# Designing a minibinder for a Ruminococcus DUF7674 family protein

Target, a DUF7674 family protein from Ruminococcus: MNVLQLDKNDCAKMLAERLPDGKRLYSGHMEMYGEVLLHVLVGEMINIPLTELLKADKEHEMIRLYCEVIGEMWRNGDEDVVNAVEVSVLEYLTDNSEAWQCFGRHISHDFRCYINNVFIPANANYLNAEKLKGK

Starting binder: SDERARRKFFSIFPDLQRQVEHLRAKGVPLSEPKNRRKIIFHLEKLFKILDNTPLGEEEPELYEALDRIQEETDQ

Structure prediction before any mutation:
Amino acid sequence: MNVLQLDKNDCAKMLAERLPDGKRLYSGHMEMYGEVLLHVLVGEMINIPLTELLKADKEHEMIRLYCEVIGEMWRNGDEDVVNAVEVSVLEYLTDNSEAWQCFGRHISHDFRCYINNVFIPANANYLNAEKLKGK
Amino acid sequence: SDERARRKFFSIFPDLQRQVEHLRAKGVPLSEPKNRRKIIFHLEKLFKILDNTPLGEEEPELYEALDRIQEETDQ
């Protein structure tokens, strides 16, 4: 059986189950908004905490957990979820070179290749993102 | 180019609008530090899209919409 692509609701539940403090953050989001606002949720659950970890370049097991979850979103997400990865995760990280390269060291090889060969070229006239070097 | 910018903008902006609508309906001020931080996070991105693509010149009313949200976060 093929795994169906994750829609935004499936994605939000996955984030709740797998990310640090995820259930509390998901519950607070749903209590406040009554619906999944994917870009808002991703900003709170991923971008804010992950950016702090990447800048410190510490808690590498935690960084890898975020990278695994983001990789899952990219690999298995529907068009809306994949768009959220690109617009609300990747583009924000490109603003800080140290954080961006740290992120690059902890993601899978195929995701890094996608970023370097597809994402960066597709956004070259909008972003000044450097290629990820990896390990 | 313009189509890509529009897709980026209009994937985020409805979520931000819905967020603001819910906060207003609950009487929660956008200026409360936790809410402000989350709103500014996306607002900065949306302004960047308008500033760096033709979308901002083609639809200047989007600036007004973002400005109103930003002003409310400063109250």
């Amino acid at each position: 059986m093929n795994v169906l692509q994750l829609d935004k609701n499936d994605c939000a539940k996955m984030l709740a189950e797998r990310l640090p403090d995820g259930k509390r953050l998901y519950s607070g989001h749903m209590e406040m908004y009554g619906e999944v606002l994917l870009h808002v949720l991703v900003g709170e659950m991923i971008n804010i905490p992950l950016t702090e970890l990447l800048k410190a370049d510490k808690e590498h097991e935690m960084i890898r957990l975020y990278c695994e979850v983001i990789g899952e979103m990219w690999r298995n997400g529907d068009e809306d979820v994949v768009n959220a990865v690109e617009v609300s995760v990747l583009e924000y990280l490109t603003d800080n070179s140290e954080a961006w390269q740290c992120f690059g060291r902890h993601i899978s090889h195929d995701f890094r290749c996608y970023i370097n060969n597809v994402f960066i070229p597709a956004n070259a006239n909008y972003l000044n993102a450097e290629k990820l070097k990896g390990k | 180019s313009d189509e890509r910018a529009r897709r980026k903008f209009f994937s985020i902006f409805p979520d931000l609008q819905r967020q603001v609508e819910h906060l207003r309906a609950k009487g929660v001020p956008l200026s409360e530090p936790k809410n402000r931080r989350k709103i500014i996070f996306h607002l900065e991105k949306l302004f960047k899209i308008l500033d760096n693509t033709p979308l901002g010149e083609e639809e200047p009313e989007l600036y007004e919409a973002l400005d109103r949200i930003q002003e409310e976060t400063d109250q």

All structures and effects described here are a model's predictions and have not been checked by experiment.

## Helix 1 and the target's M32 to V40 stretch

The first mutant changed R to L at position 18, in the binder's first helix, and was computed to be neutral. R18 had formed a salt bridge with the target's E35 and rested against its L37. Leucine kept only the L37 contact, suggesting that the charge pair contributed little. The starting design remained the parent sequence.

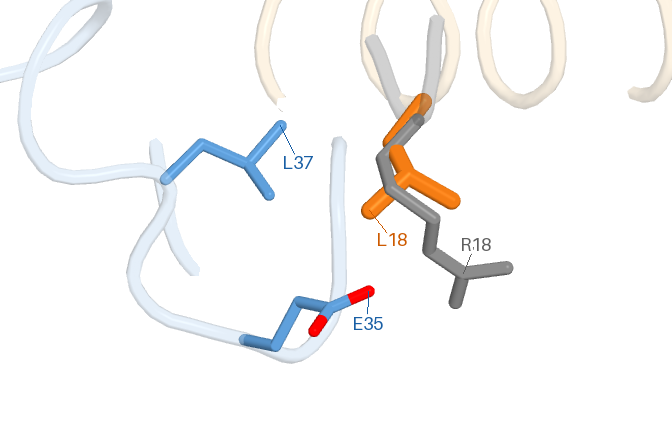
R to L at position 18 beside target E35 and L37, with the old side chain gray, the new one orange and target residues blue. Only one of the repeated predictions is pictured each time, with dashes for its possible hydrogen bonds; the text counts only contacts that most of the models share.

Changing R to E at position 4 together with Q to K at position 19, both in helix 1, was computed to be unfavorable. E4 only grazed the target's A122, where arginine had been in close contact. K19 kept glutamine's contacts with the target's Y33 and V40 and added a salt bridge to E44, while the binder's H42 lost a hydrogen bond to the target's H39 backbone. Either change could have been responsible, and neither was kept.

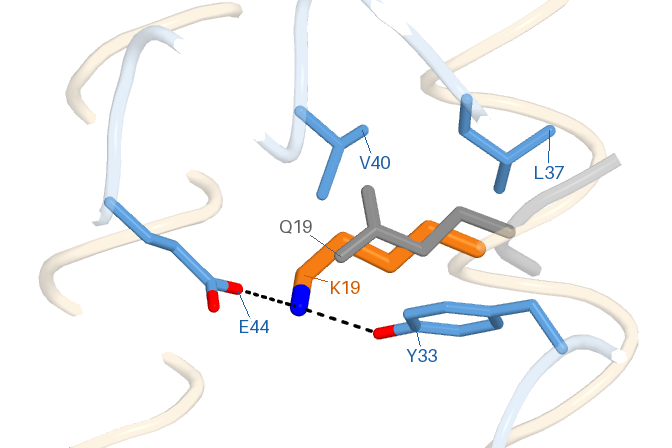
Q to K at position 19, with target Y33, L37, V40 and E44.

The next mutant combined D to W at position 15, in helix 1, with K to Y at position 38, in helix 2. It was computed to be strongly unfavorable, and the model could not place the binder reliably. D15 had hydrogen-bonded to the backbone of the target's L38 and H39, and K38 had paired with its E44. Large aromatic rings may have crowded either site.

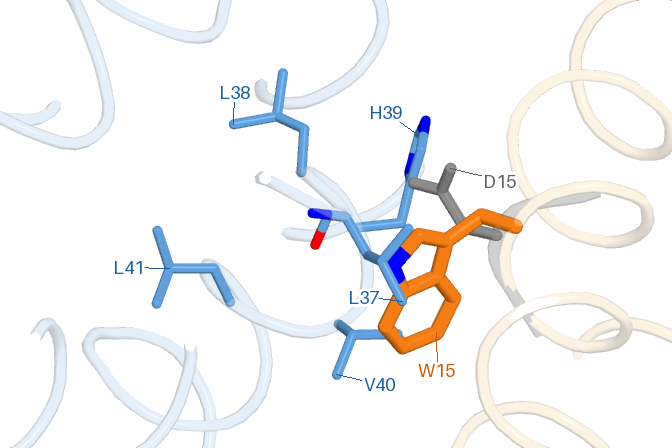
D to W at position 15, laid onto the parent's pose, with target L37, L38, H39, V40 and L41.

D to P at position 15 with K to I at position 26 was also computed to be strongly unfavorable. Again no trustworthy complex emerged. Proline lacks a backbone NH and may have distorted helix 1, although the replacement of K26, which had lain against the target's M32, could also have mattered.

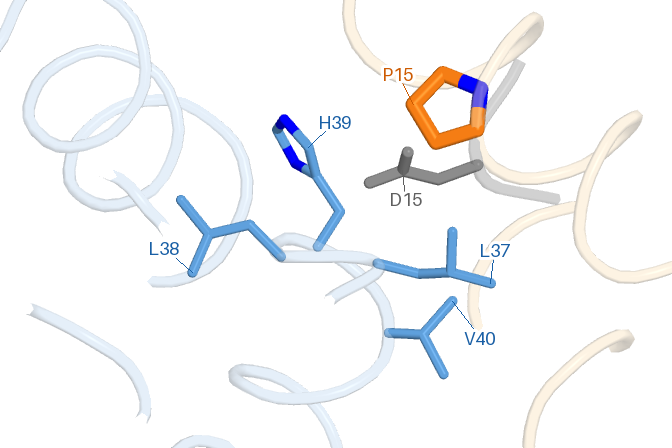
D to P at position 15, with target L37, L38, H39 and V40.

H to Y at position 22, in helix 1, was computed to make little difference. Like histidine, tyrosine leaned on the target's Y33 and hydrogen-bonded to the Y33 backbone and to E35, against which it also rested. Either polar ring seemed able to do this job, and H22 stayed.

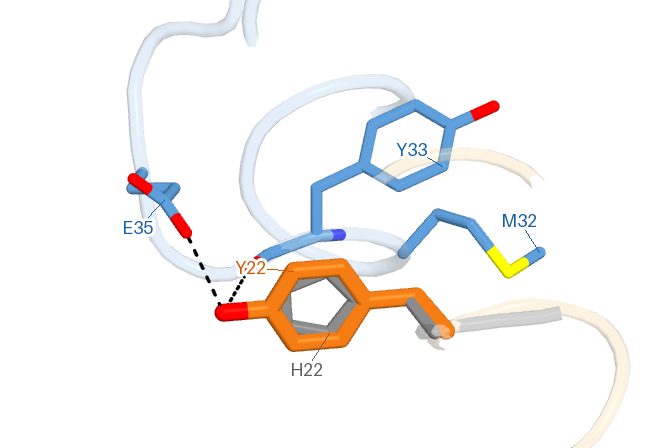
H to Y at position 22, with target M32, Y33 and E35.

A mutant carrying R to I at position 4 and Q to F at position 19 was computed to be unfavorable. I4 made only glancing contact with the target's A122 and N123. F19 still met the target's Y33 and V40 but could not make glutamine's hydrogen bond to Y33. The two effects could not be separated, and the parent sequence was retained.

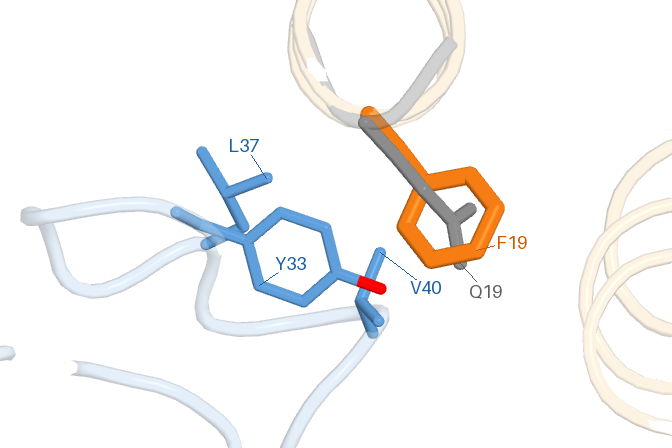
Q to F at position 19, with target Y33, L37 and V40.

On its own, Q to M at position 19 was computed to be favorable. Methionine gave up the hydrogen bond to the target's Y33 but still nestled against Y33 and V40. A flexible, nonpolar chain probably suited this hydrophobic patch better than an amide did. Although the binder's K38 sat less closely against target E44 and its H42 lost the bond to the H39 backbone, this mutant became the parent sequence.

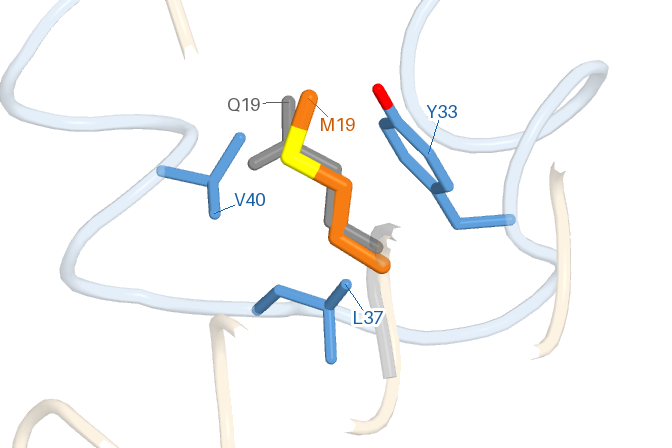
Q to M at position 19, with target Y33, L37 and V40.

Pairing I to L at position 12 with D to S at position 15 was computed to be roughly neutral. Leucine reproduced isoleucine's contacts with the target's H39 and V87. Serine still touched H39 but lost aspartate's L37 contact and its hydrogen bonds to the target backbone. Those bonds were apparently dispensable, unless L12 compensated for them. Neither change was carried forward.

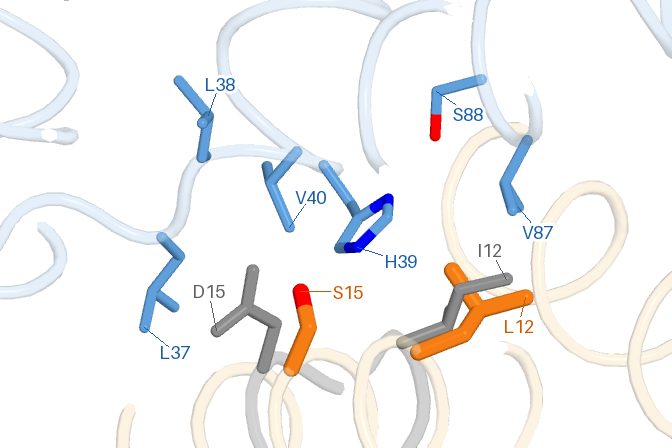
I to L at position 12 and D to S at position 15, with target L37, L38, H39, V40, V87 and S88.

M to F at position 19 was computed to be strongly unfavorable. Both side chains met the target's Y33 and V40, so the contacts alone did not explain the drop. A rigid ring may have fitted this patch less well than methionine's pliable chain, in keeping with the earlier mutant containing F19. Methionine stayed.

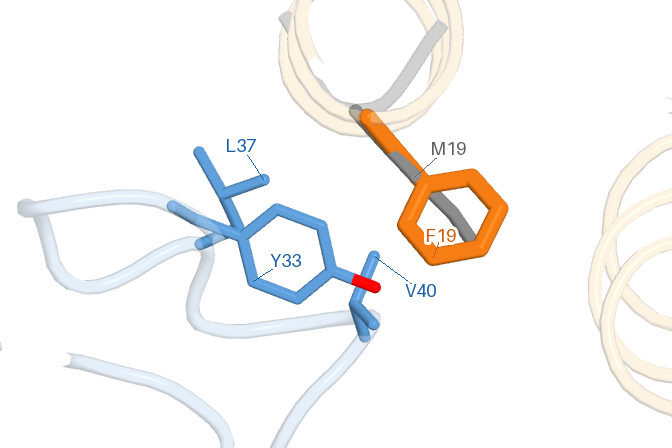
M to F at position 19, with target Y33, L37 and V40.

## Helices 1 and 2 at the target's helical face

Together, K to Q at position 8, in helix 1, and K to L at position 38 were computed to be strongly favorable. K8 had formed a salt bridge with the target's E91 and a hydrogen bond with N123. Q8 instead hydrogen-bonded to the target's V87 backbone and Y126 while lying against V87 and E91. At position 38, the salt bridge to target E44 gave way to leucine's close fit against V40, G43 and E44.

Elsewhere, the binder's R4 and A5 settled against the target's Y126, and its R7 left target E79 and gained a hydrogen bond to N83. Snug, uncharged contacts may have been worth more than lysine salt bridges, but neither change could be credited alone. Both entered the parent sequence.

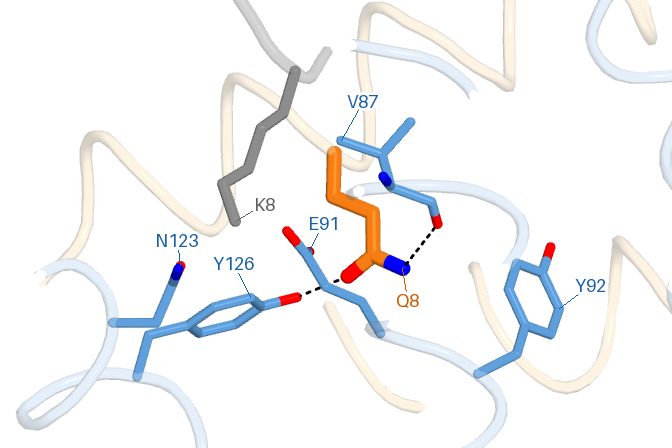
K to Q at position 8, with target V87, E91, Y92, N123 and Y126.

F to M at position 41, in helix 2, accompanied by E to D at position 64, in helix 4, was computed to be unfavorable. The F41 ring had lain against the target's N47, I48 and Y92. Methionine reached G43 and gained a backbone hydrogen bond to Y92, but lost I48. Position 64 made no lasting contact with the target in either form, which made position 41 the likelier cause.

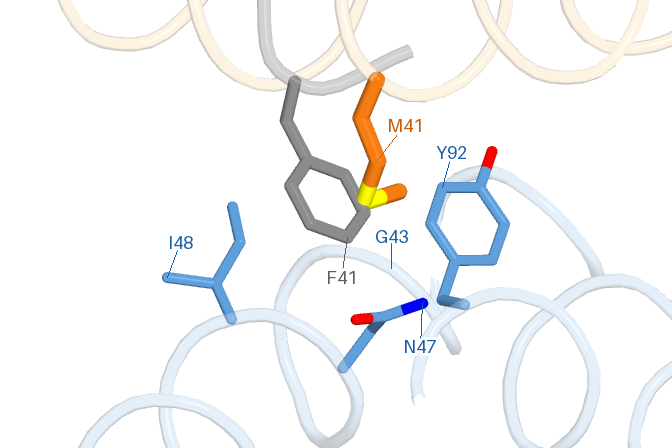
F to M at position 41, with target G43, N47, I48 and Y92.

The single change of K to T at position 45, in helix 2, was computed to be strongly unfavorable. Lysine had stretched along the target's Y92, hydrogen-bonded to the E91 backbone and formed a salt bridge with D95. Threonine merely brushed V87 and E91. Being short and uncharged, it presumably could neither cover the aromatic ring nor pair with the acid beyond, so K45 was kept.

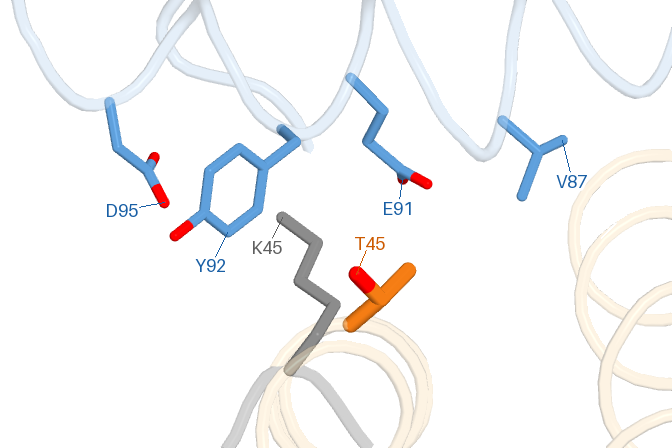
K to T at position 45, with target V87, E91, Y92 and D95.

Tested alone, F to M at position 41 was still computed to be unfavorable. This time methionine touched the same target residues as phenylalanine, N47, I48 and Y92, so the broad ring may simply have filled the site better. Farther away, the binder's R4 lost the target's Y126, and its R7 lost a salt bridge with E86. The parent sequence kept F41.

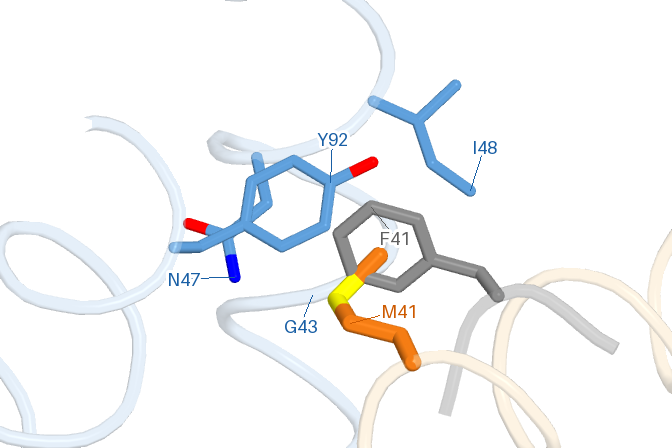
F to M at position 41, with target G43, N47, I48 and Y92.

Shortening I to V at position 12 was computed to be unfavorable. Isoleucine had spanned the target's H39, V87 and Y92, whereas valine, one carbon smaller, no longer reached Y92. Since the similarly sized leucine had been tolerated in an earlier pair of changes, this site probably needed a certain nonpolar bulk. I12 remained.

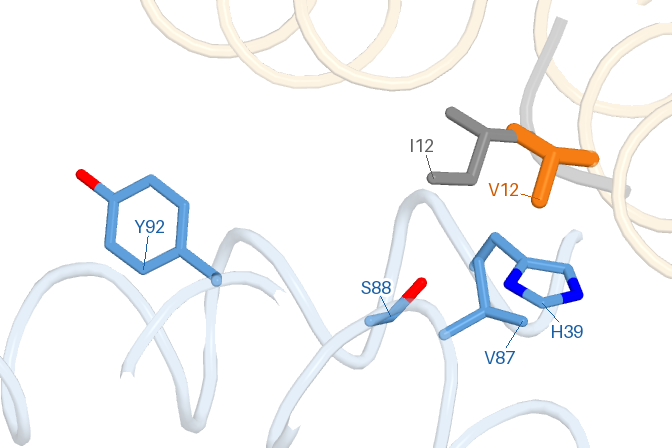
I to V at position 12, with target H39, V87, S88 and Y92.

Combining K to T at position 45 with R to E at position 68, in helix 4, was computed to be strongly unfavorable. Threonine again lost lysine's hold on the target's E91, Y92 and D95, and only skimmed V87. Neither residue at position 68 engaged the target consistently. The result resembled that of T45 alone, so the lost lysine was probably enough to explain it.

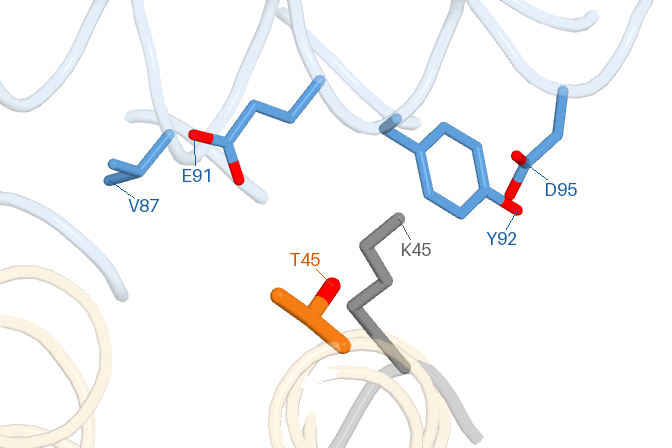
K to T at position 45, with target V87, E91, Y92 and D95.

For R to S at position 7, in helix 1, the effect was computed to be strongly unfavorable. Arginine had hydrogen-bonded to the target's N83 and paired with E86, while serine made no persistent contact. The binder's Q8 also lost its bond to the target's V87 backbone, and its I12 parted from Y92. R7 may therefore have helped to seat this whole stretch of helix, and it was retained.

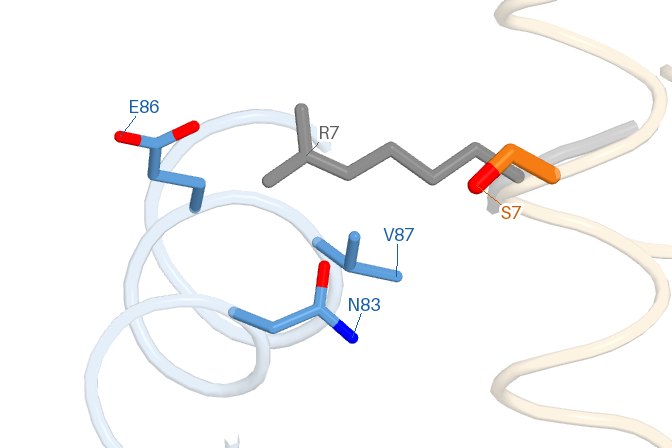
R to S at position 7, with target N83, E86 and V87.

## The interface as a whole

The best design carried K to Q at position 8, Q to M at position 19 and K to L at position 38. It was computed to be much more favorable than the starting binder, with a confidently predicted interface.

Final binder: SDERARRQFFSIFPDLQRMVEHLRAKGVPLSEPKNRRLIIFHLEKLFKILDNTPLGEEEPELYEALDRIQEETDQ

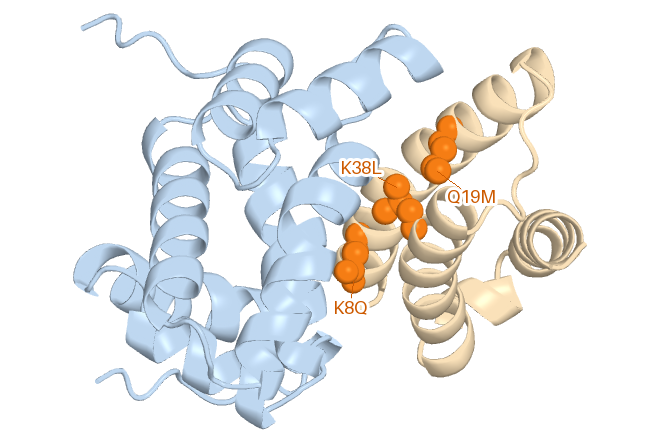
The final complex, with the target pale blue, the binder pale orange and side chains that differ from the start as orange spheres.

The predictions favored long, positively charged side chains at two binder positions: R7, facing the target's N83 and E86, and K45, reaching past its Y92 to D95. Salt bridges were not equally useful everywhere. The one from R18 was dispensable, and uncharged Q8 and L38, tested only as a pair, were preferred to lysines near the target's E91 and E44.

At the nonpolar sites, the predictions favored particular shapes: flexible methionine at binder position 19 against the target's Y33 and V40, an aromatic ring at 41 against N47, I48 and Y92, and a side chain of isoleucine's size at 12 against H39, V87 and Y92. Position 22 accepted either histidine or tyrosine.

The changes to avoid, by these predictions, were short side chains at binder positions 7 and 45, valine at 12, phenylalanine at 19 and methionine at 41. Replacing R4, or placing tryptophan or proline at 15, also looked risky, although each was tried only alongside another change.